Researcher: The target is a DUF4258 domain-containing protein, with this sequence: MNEIHFEVTSKLDKRVYVTKSRWELIIKTKHLEMEGKEKEVKGTLTNPDEIRQSVSDDSVYLYYKNYGRLLVSVVVKHKNGDGFIITAYYTDRIKEGKQFYKAK

The starting binder is a nanobody of 124 residues: QVQLQESGGGLVQAGGSLRLSCATSTHISSLYAVAWFRQAPGKEREFVAVLLGKTGNTDYANSVKNRFTISRDNAKNTVYLQMNSLKPEDTAVYYCAALLKMKSWVNEGNYDNWGQGTQVTVSS

Here is the predicted structure of the unmutated complex.
Amino acid sequence: MNEIHFEVTSKLDKRVYVTKSRWELIIKTKHLEMEGKEKEVKGTLTNPDEIRQSVSDDSVYLYYKNYGRLLVSVVVKHKNGDGFIITAYYTDRIKEGKQFYKAK
Amino acid sequence: QVQLQESGGGLVQAGGSLRLSCATSTHISSLYAVAWFRQAPGKEREFVAVLLGKTGNTDYANSVKNRFTISRDNAKNTVYLQMNSLKPEDTAVYYCAALLKMKSWVNEGNYDNWGQGTQVTVSS
């Protein structure tokens, strides 16, 4: 339950992690396409093309990276510095929010 | 509060180099970010470069990319801005600033801790 599936240091210089139970929720219930995509999620966190801050919850950040036809979005809640992954998915567009970081 | 002191400004000919220093009153790793901003006469203060305190990751404004390098010496609590291939349009007062917690580092309004500035003048 509280066992870590993986963690990385994100582009924002923060530890970001996901628990095994949370990862199972994502890949088996919410976004089945993300099964086996840990490398892409990690890459999106460490080398994103853009990060947006949610306007409705300023502790929530959306990391985006282009992987060809689609973007990977990784949604992270940053609490007291560290971040945990809320969800991850493929998308064809970047959601609303305040631009926090954009790669050149 | 974090105290910041810039040094190393001066007069230099175009094409030349300068190294600015920003001495901080605390360990760099205890800050989220240390950044350089600059303000030319009659212009708004603009972002130049940032160094993140934990990993040392950096980011640069497009206008200075590949010419300026931000770095640190943790033992001296000092952040540097190496400015190469200087142009007259780099003439400005350069300010060091610190972020204590995670916020967008390009937005000057997010910074509560500022140095007094050091003048850089680039002659043609």

Where do they meet?

Modeller: The site comprises the target's strand residues D13, K14, Y61, H78, F100 and Y101, and its loop residues K11, L12 and K104. The binder's CDR1 lies against L12 and K14, CDR2 gathers around D13, and CDR3 reaches from L12 to the aromatic residues. Numbering runs sequentially along each chain, without an antibody scheme. All structures and effects of substitutions here are computed, not measured.

Researcher: Is N57S expected to increase the binder's affinity for the target?

Modeller: Yes, an increase is expected. In CDR2, N57 only grazes the target's S10 and K11, and serine makes no lasting contact, so the contacts don't explain the gain. This variant becomes the running best.

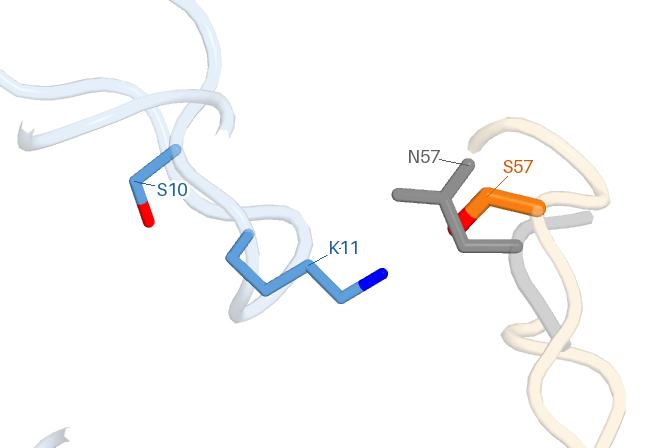
N57S near target S10 and K11, with the old side chain gray, the new one orange and target residues blue. Throughout, dashed lines are the polar contacts of just the one model drawn; a bond that most other predictions lack is treated as absent in the text.

Researcher: Does adding S104L enhance binding?

Modeller: No, predicted binding falls sharply. The binder's S104, in CDR3, rests against target F100 and hydrogen-bonds to its backbone. With leucine, no reliable pose emerges. It has no hydroxyl and may be too bulky to sit so near that backbone. Only improvements are carried forward, so serine stays.

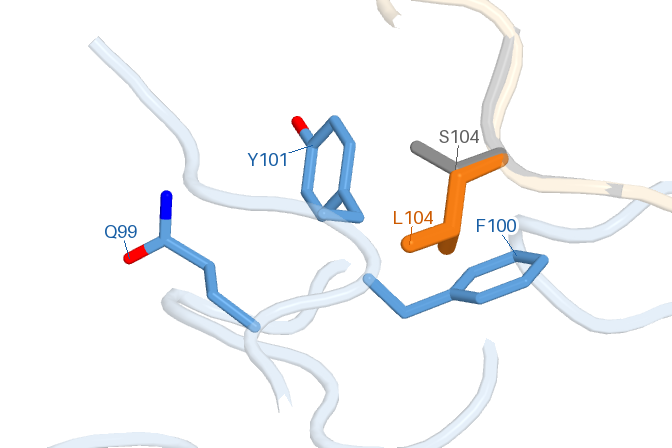
S104L laid onto the earlier pose, beside target Q99, F100 and Y101.

Researcher: With T55S, is binding tightened or loosened?

Modeller: Seemingly neither, in the prediction. T55 in CDR2 hydrogen-bonds to target D13 through both backbone and side chain. Serine keeps both bonds and gives up the packing against D13, which suggests that the methyl group adds little. The running best keeps threonine.

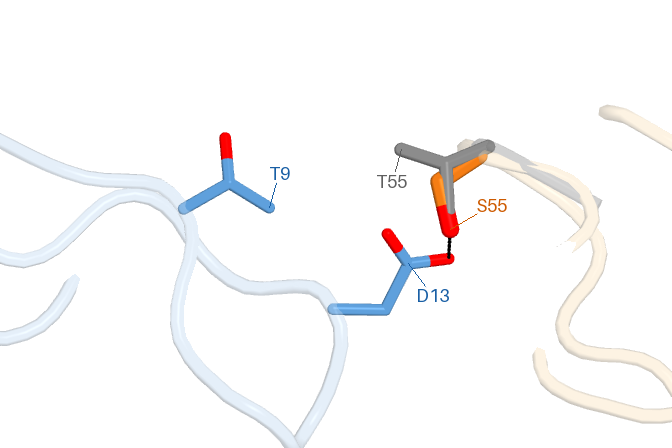
T55S with target T9 and D13.

Researcher: Are Y32A and M102N together expected to raise affinity?

Modeller: No; a large decrease is expected. Y32 in CDR1 hydrogen-bonds to the backbone of target L12 and leans on L12 and K14, while M102 in CDR3 nestles among target L12, K14, Y61 and H78. The variant cannot be placed with confidence. Lost nonpolar surface is a likely cause, though the pair doesn't separate the two effects.

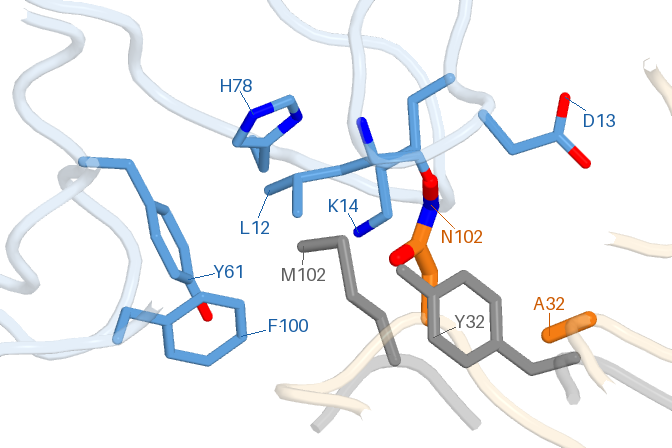
Y32A and M102N among target L12, D13, K14, Y61, H78 and F100.

Researcher: Does the G53F variant enhance binding?

Modeller: No, it greatly reduces predicted binding. G53 in CDR2 just brushes target D13, and phenylalanine leaves the pose uncertain. The ring may crowd the loop, or the loop may need a backbone shape that glycine adopts easily.

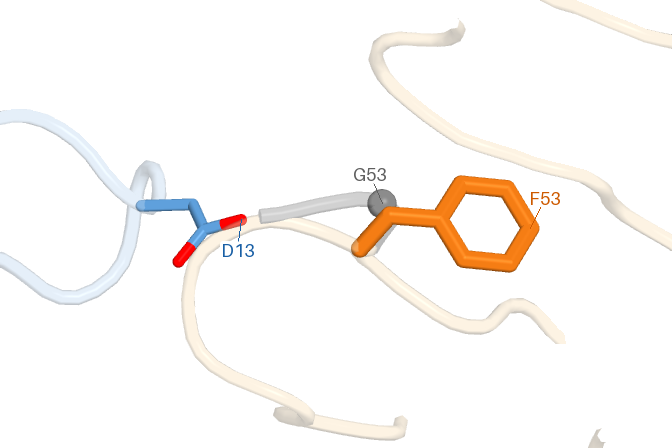
G53F laid onto the earlier pose, next to target D13.

Researcher: Does M102I tighten binding or loosen it?

Modeller: It loosens it considerably, as modelled. Methionine fits between target L12, K14, Y61 and H78, whereas the isoleucine variant finds no convincing placement. Both side chains are nonpolar and similar in size, so shape probably matters here: methionine is longer and can bend into a space that a side chain branched near the backbone may fill poorly.

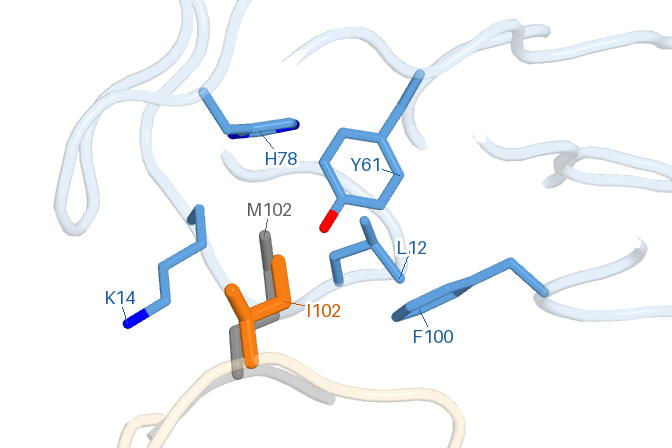
M102I among target L12, K14, Y61, H78 and F100.

Researcher: Is K54I expected to increase affinity?

Modeller: No; a steep decrease is expected. The binder's K54, in CDR2, lies against target D13 and hydrogen-bonds to it through its own backbone. Isoleucine yields no dependable pose. A flexible, positive side chain plausibly suits the neighbouring aspartate better than a branched, nonpolar one.

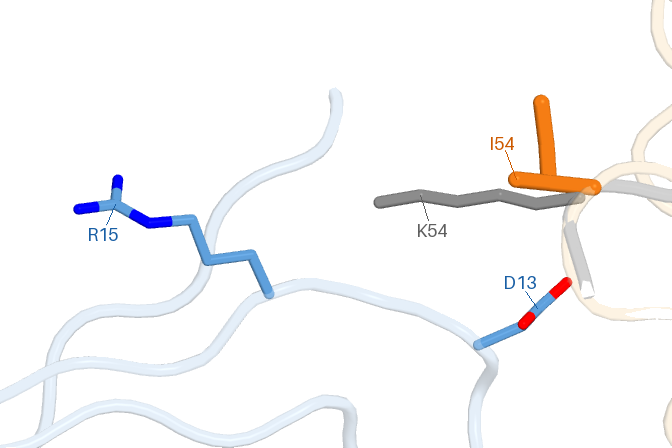
K54I laid onto the earlier pose, with target D13 and R15.

Researcher: Does K54A, at the same position, enhance binding?

Modeller: No, it reduces predicted binding. The binder adopts a different pose, in which A54 has lost target D13 and only skims target K104. Alanine could in principle make the same backbone bond, so the lysine side chain may help hold CDR2 in place.

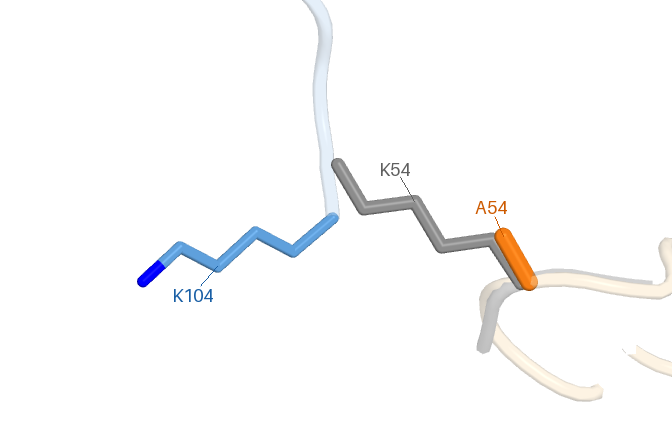
K54A near target K104, with the old binder laid onto the variant's pose.

Researcher: With T55H, is binding tightened or loosened?

Modeller: Much loosened, going by the prediction. Threonine has its two hydrogen bonds and its packing with target D13, while histidine leaves the binder's position in doubt. Since serine is tolerated, the likely requirement is a small hydroxyl-bearing side chain, whose geometry an imidazole ring cannot copy.

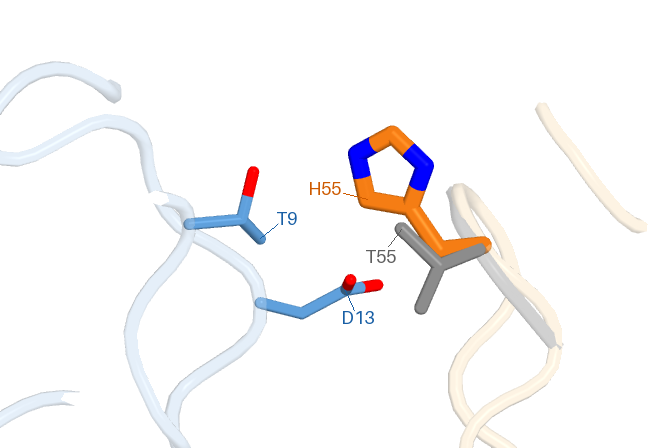
T55H laid onto the earlier pose, beside target T9 and D13.

Researcher: And is T55K expected to raise affinity?

Modeller: No; a decrease is expected. Lysine keeps the backbone hydrogen bond to target D13 and lies along target T9 and D13, but threonine's side-chain bond is gone. The binder's S57 picks up a hydrogen bond to D13. Apparently that bond and the added positive charge do not make up for the missing hydroxyl.

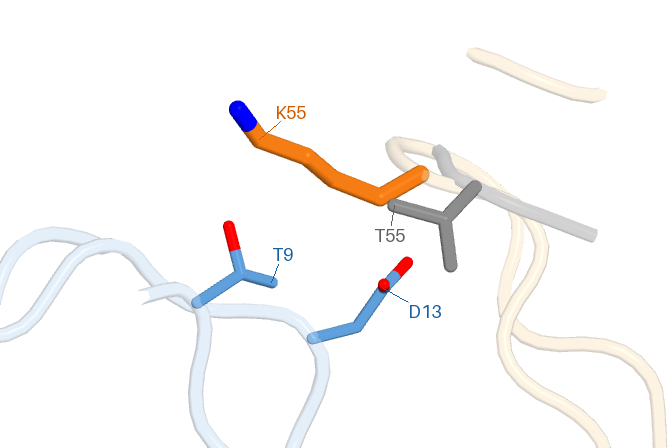
T55K with target T9 and D13.

Researcher: Does the Y32I variant enhance binding?

Modeller: No, computed binding drops a long way. Tyrosine covers target L12 and K14 and hydrogen-bonds to the L12 backbone; with isoleucine, the complex has no trustworthy arrangement. A nonpolar side chain alone seems insufficient, though this doesn't tell us whether the ring or the hydroxyl matters more.

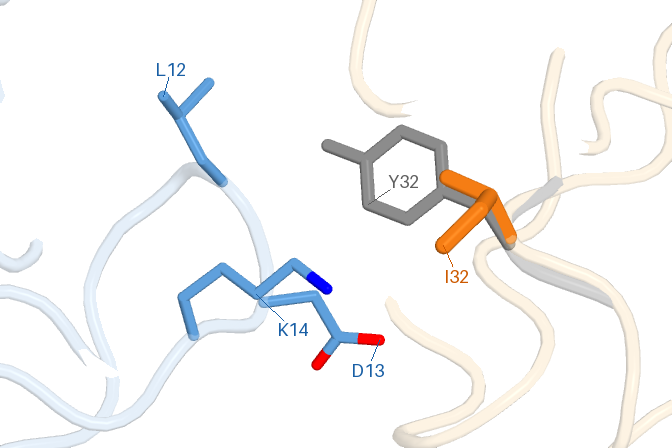
Y32I laid onto the earlier pose, with target L12, D13 and K14.

Researcher: With S104D and W105R together, is binding tightened or loosened?

Modeller: Greatly loosened, as modelled. In the running best, S104 bonds to the backbone of target F100, and its CDR3 neighbour W105 sits against target L12 and Y101. The variant has no reliable pose. Aspartate normally cannot donate a hydrogen bond as serine does, and arginine brings a charge to a largely nonpolar contact. Either or both could be responsible.

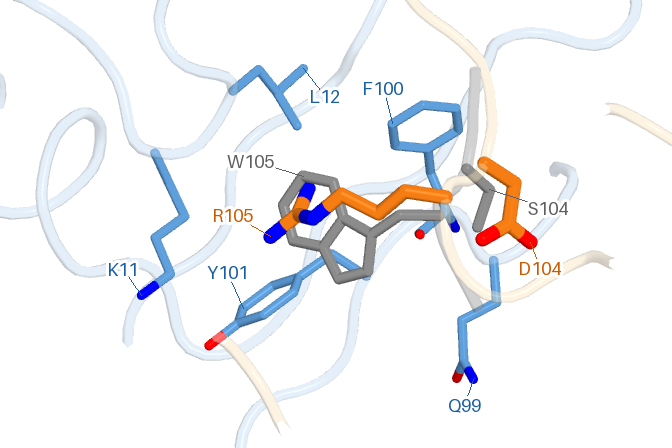
S104D and W105R with target K11, L12, Q99, F100 and Y101.

Researcher: Is V106Q expected to increase affinity?

Modeller: Yes, an increase is expected. V106 in CDR3 has no persistent contact with the target. Glutamine rests on target Y101 and hydrogen-bonds to the backbone of target K102, probably because it is longer and ends in a polar amide. Elsewhere, the binder's D59 gains a salt bridge with target K11, and W105 now lies against that lysine too. The running best now carries N57S and V106Q.

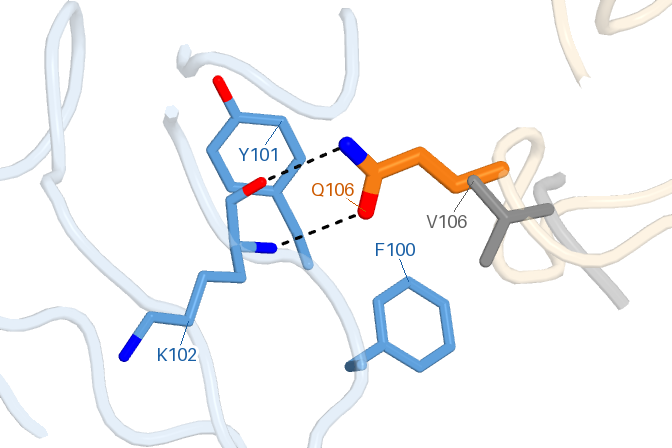
V106Q beside target F100, Y101 and K102.

Researcher: Does the variant with K54S and K103R enhance binding?

Modeller: No, it reduces predicted binding. Serine at binder position 54 retains the backbone hydrogen bond to target D13, and arginine at 103, in CDR3, grazes target F100 just as lysine does. The contacts don't account for the loss. Removing a positive charge near D13 would fit the other results at position 54, but K103R may contribute as well.

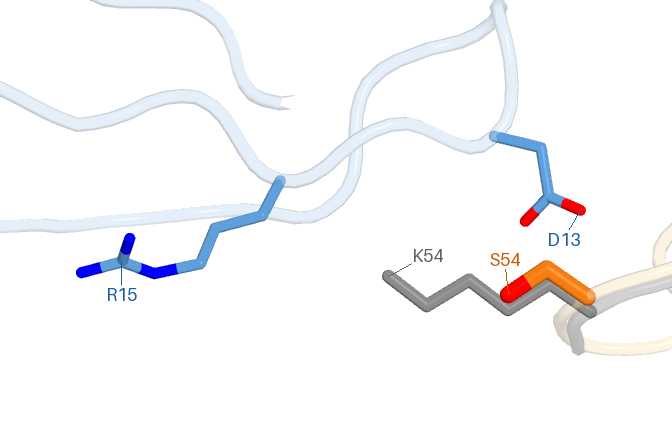
K54S with target D13 and R15.

Researcher: Does W105D tighten binding or loosen it?

Modeller: It loosens it severely, in the prediction. In the running best, the tryptophan presses against target K11 and Y101, and the aspartate variant cannot be confidently positioned. A negative charge might seem a match for the lysine, but this spot appears to need the broad surface of the indole ring.

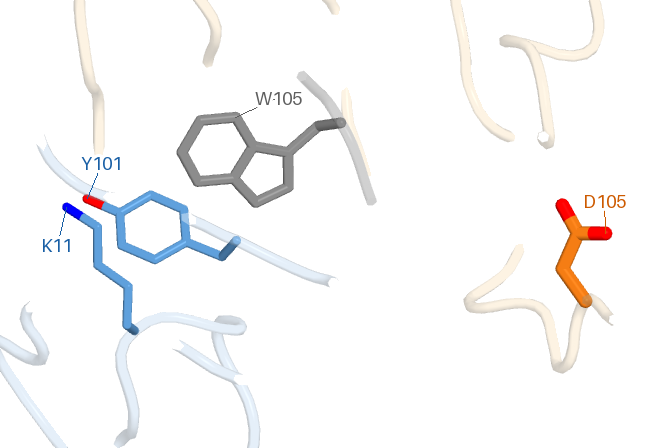
W105D laid onto the earlier pose, near target K11 and Y101.

Researcher: Is K101R expected to increase affinity?

Modeller: No; essentially no change is expected. Neither lysine nor arginine at this CDR3 position keeps up any contact with the target, and the charge is the same, so there is probably little for the interface to respond to. Lysine stays.

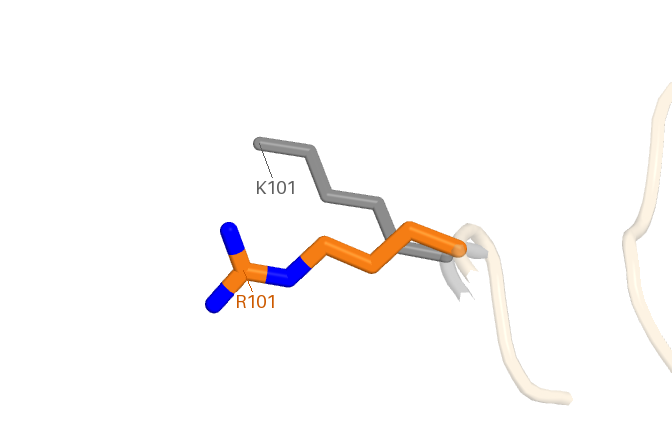
K101R in the binder, with no target residue close enough to be drawn.

Researcher: Does combining T55S with Q106E enhance binding?

Modeller: Yes, it enhances predicted binding. S55 again holds both hydrogen bonds to target D13. At position 106, glutamate trades glutamine's contacts with target Y101 and K102 for a salt bridge with target K104, and the binder's D59 also gains a salt bridge to that lysine. Because T55S alone makes little difference in the earlier background, the new charge pairing is the likelier cause, although Q106E never appears alone. Both substitutions enter the running best.

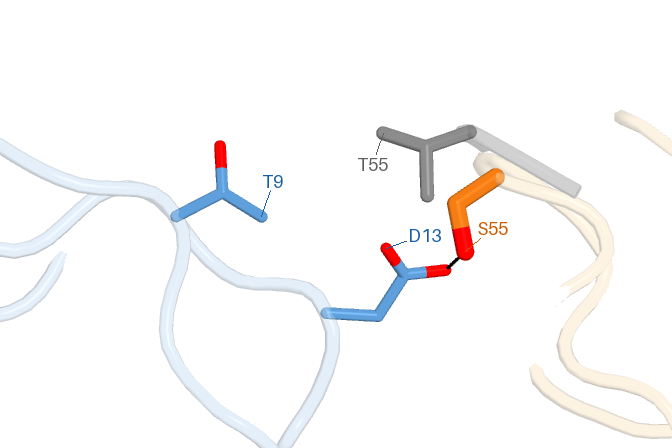
T55S, one substitution of this pair, with target T9 and D13.

Researcher: With S104V, is binding tightened or loosened?

Modeller: Loosened, by the look of the prediction. Valine still rests against target F100 but cannot make serine's hydrogen bond to its backbone. Taken with the leucine result, this points to a need for a small side chain with a hydroxyl. Serine stays.

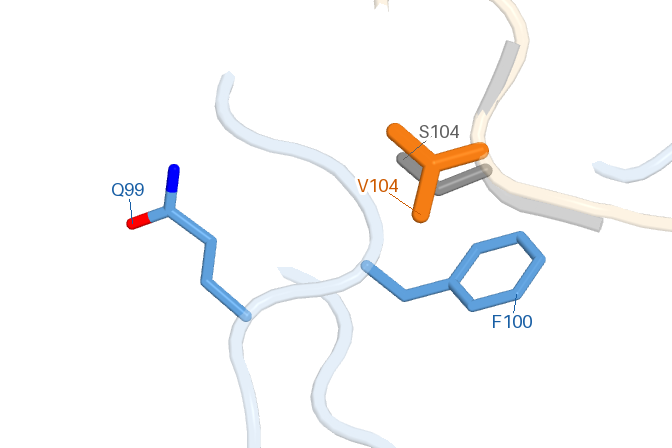
S104V beside target Q99 and F100.

Researcher: Which design comes out best overall?

Modeller: The one carrying T55S, N57S and V106E relative to the start. Its predicted binding is far better than the starting design's, though confidence in the modelled interface is only moderate. Its sequence is: QVQLQESGGGLVQAGGSLRLSCATSTHISSLYAVAWFRQAPGKEREFVAVLLGKSGSTDYANSVKNRFTISRDNAKNTVYLQMNSLKPEDTAVYYCAALLKMKSWENEGNYDNWGQGTQVTVSS

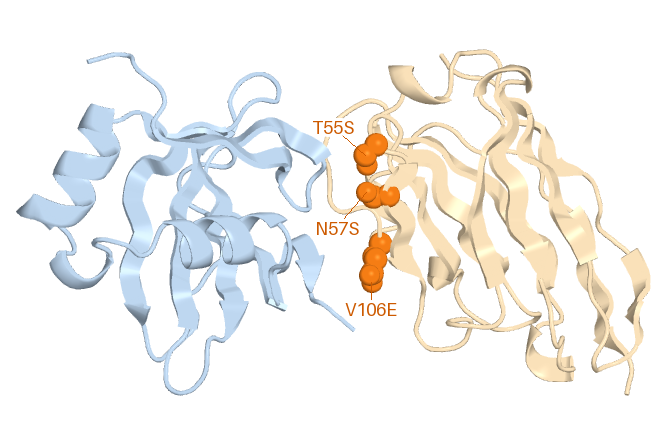
The whole final complex, with the target pale blue, the binder pale orange and the side chains that differ from the start as orange spheres.

Researcher: What does this target want from a binder?

Modeller: The predictions favor three large side chains around target L12. Tyrosine at binder position 32 bonds to the L12 backbone and covers K14, methionine at 102 fits among L12, K14, Y61 and H78, and tryptophan at 105 spans L12 and Y101. Isoleucine is a poor stand-in at 32 or 102, as is aspartate at 105.

Around that core they favor small hydroxyl groups: serine or threonine at binder position 55 for target D13, and serine at 104 for the backbone of target F100. Bulkier side chains lacking the hydroxyl are best avoided at both. CDR2 also fares best with glycine at 53 and lysine at 54, and prefers serine to asparagine at 57 for no evident reason.

Toward target K104, they favor a longer polar side chain over valine at binder position 106. Glutamine helps, and the best design has glutamate there, joining the binder's D59 in pairing with that lysine.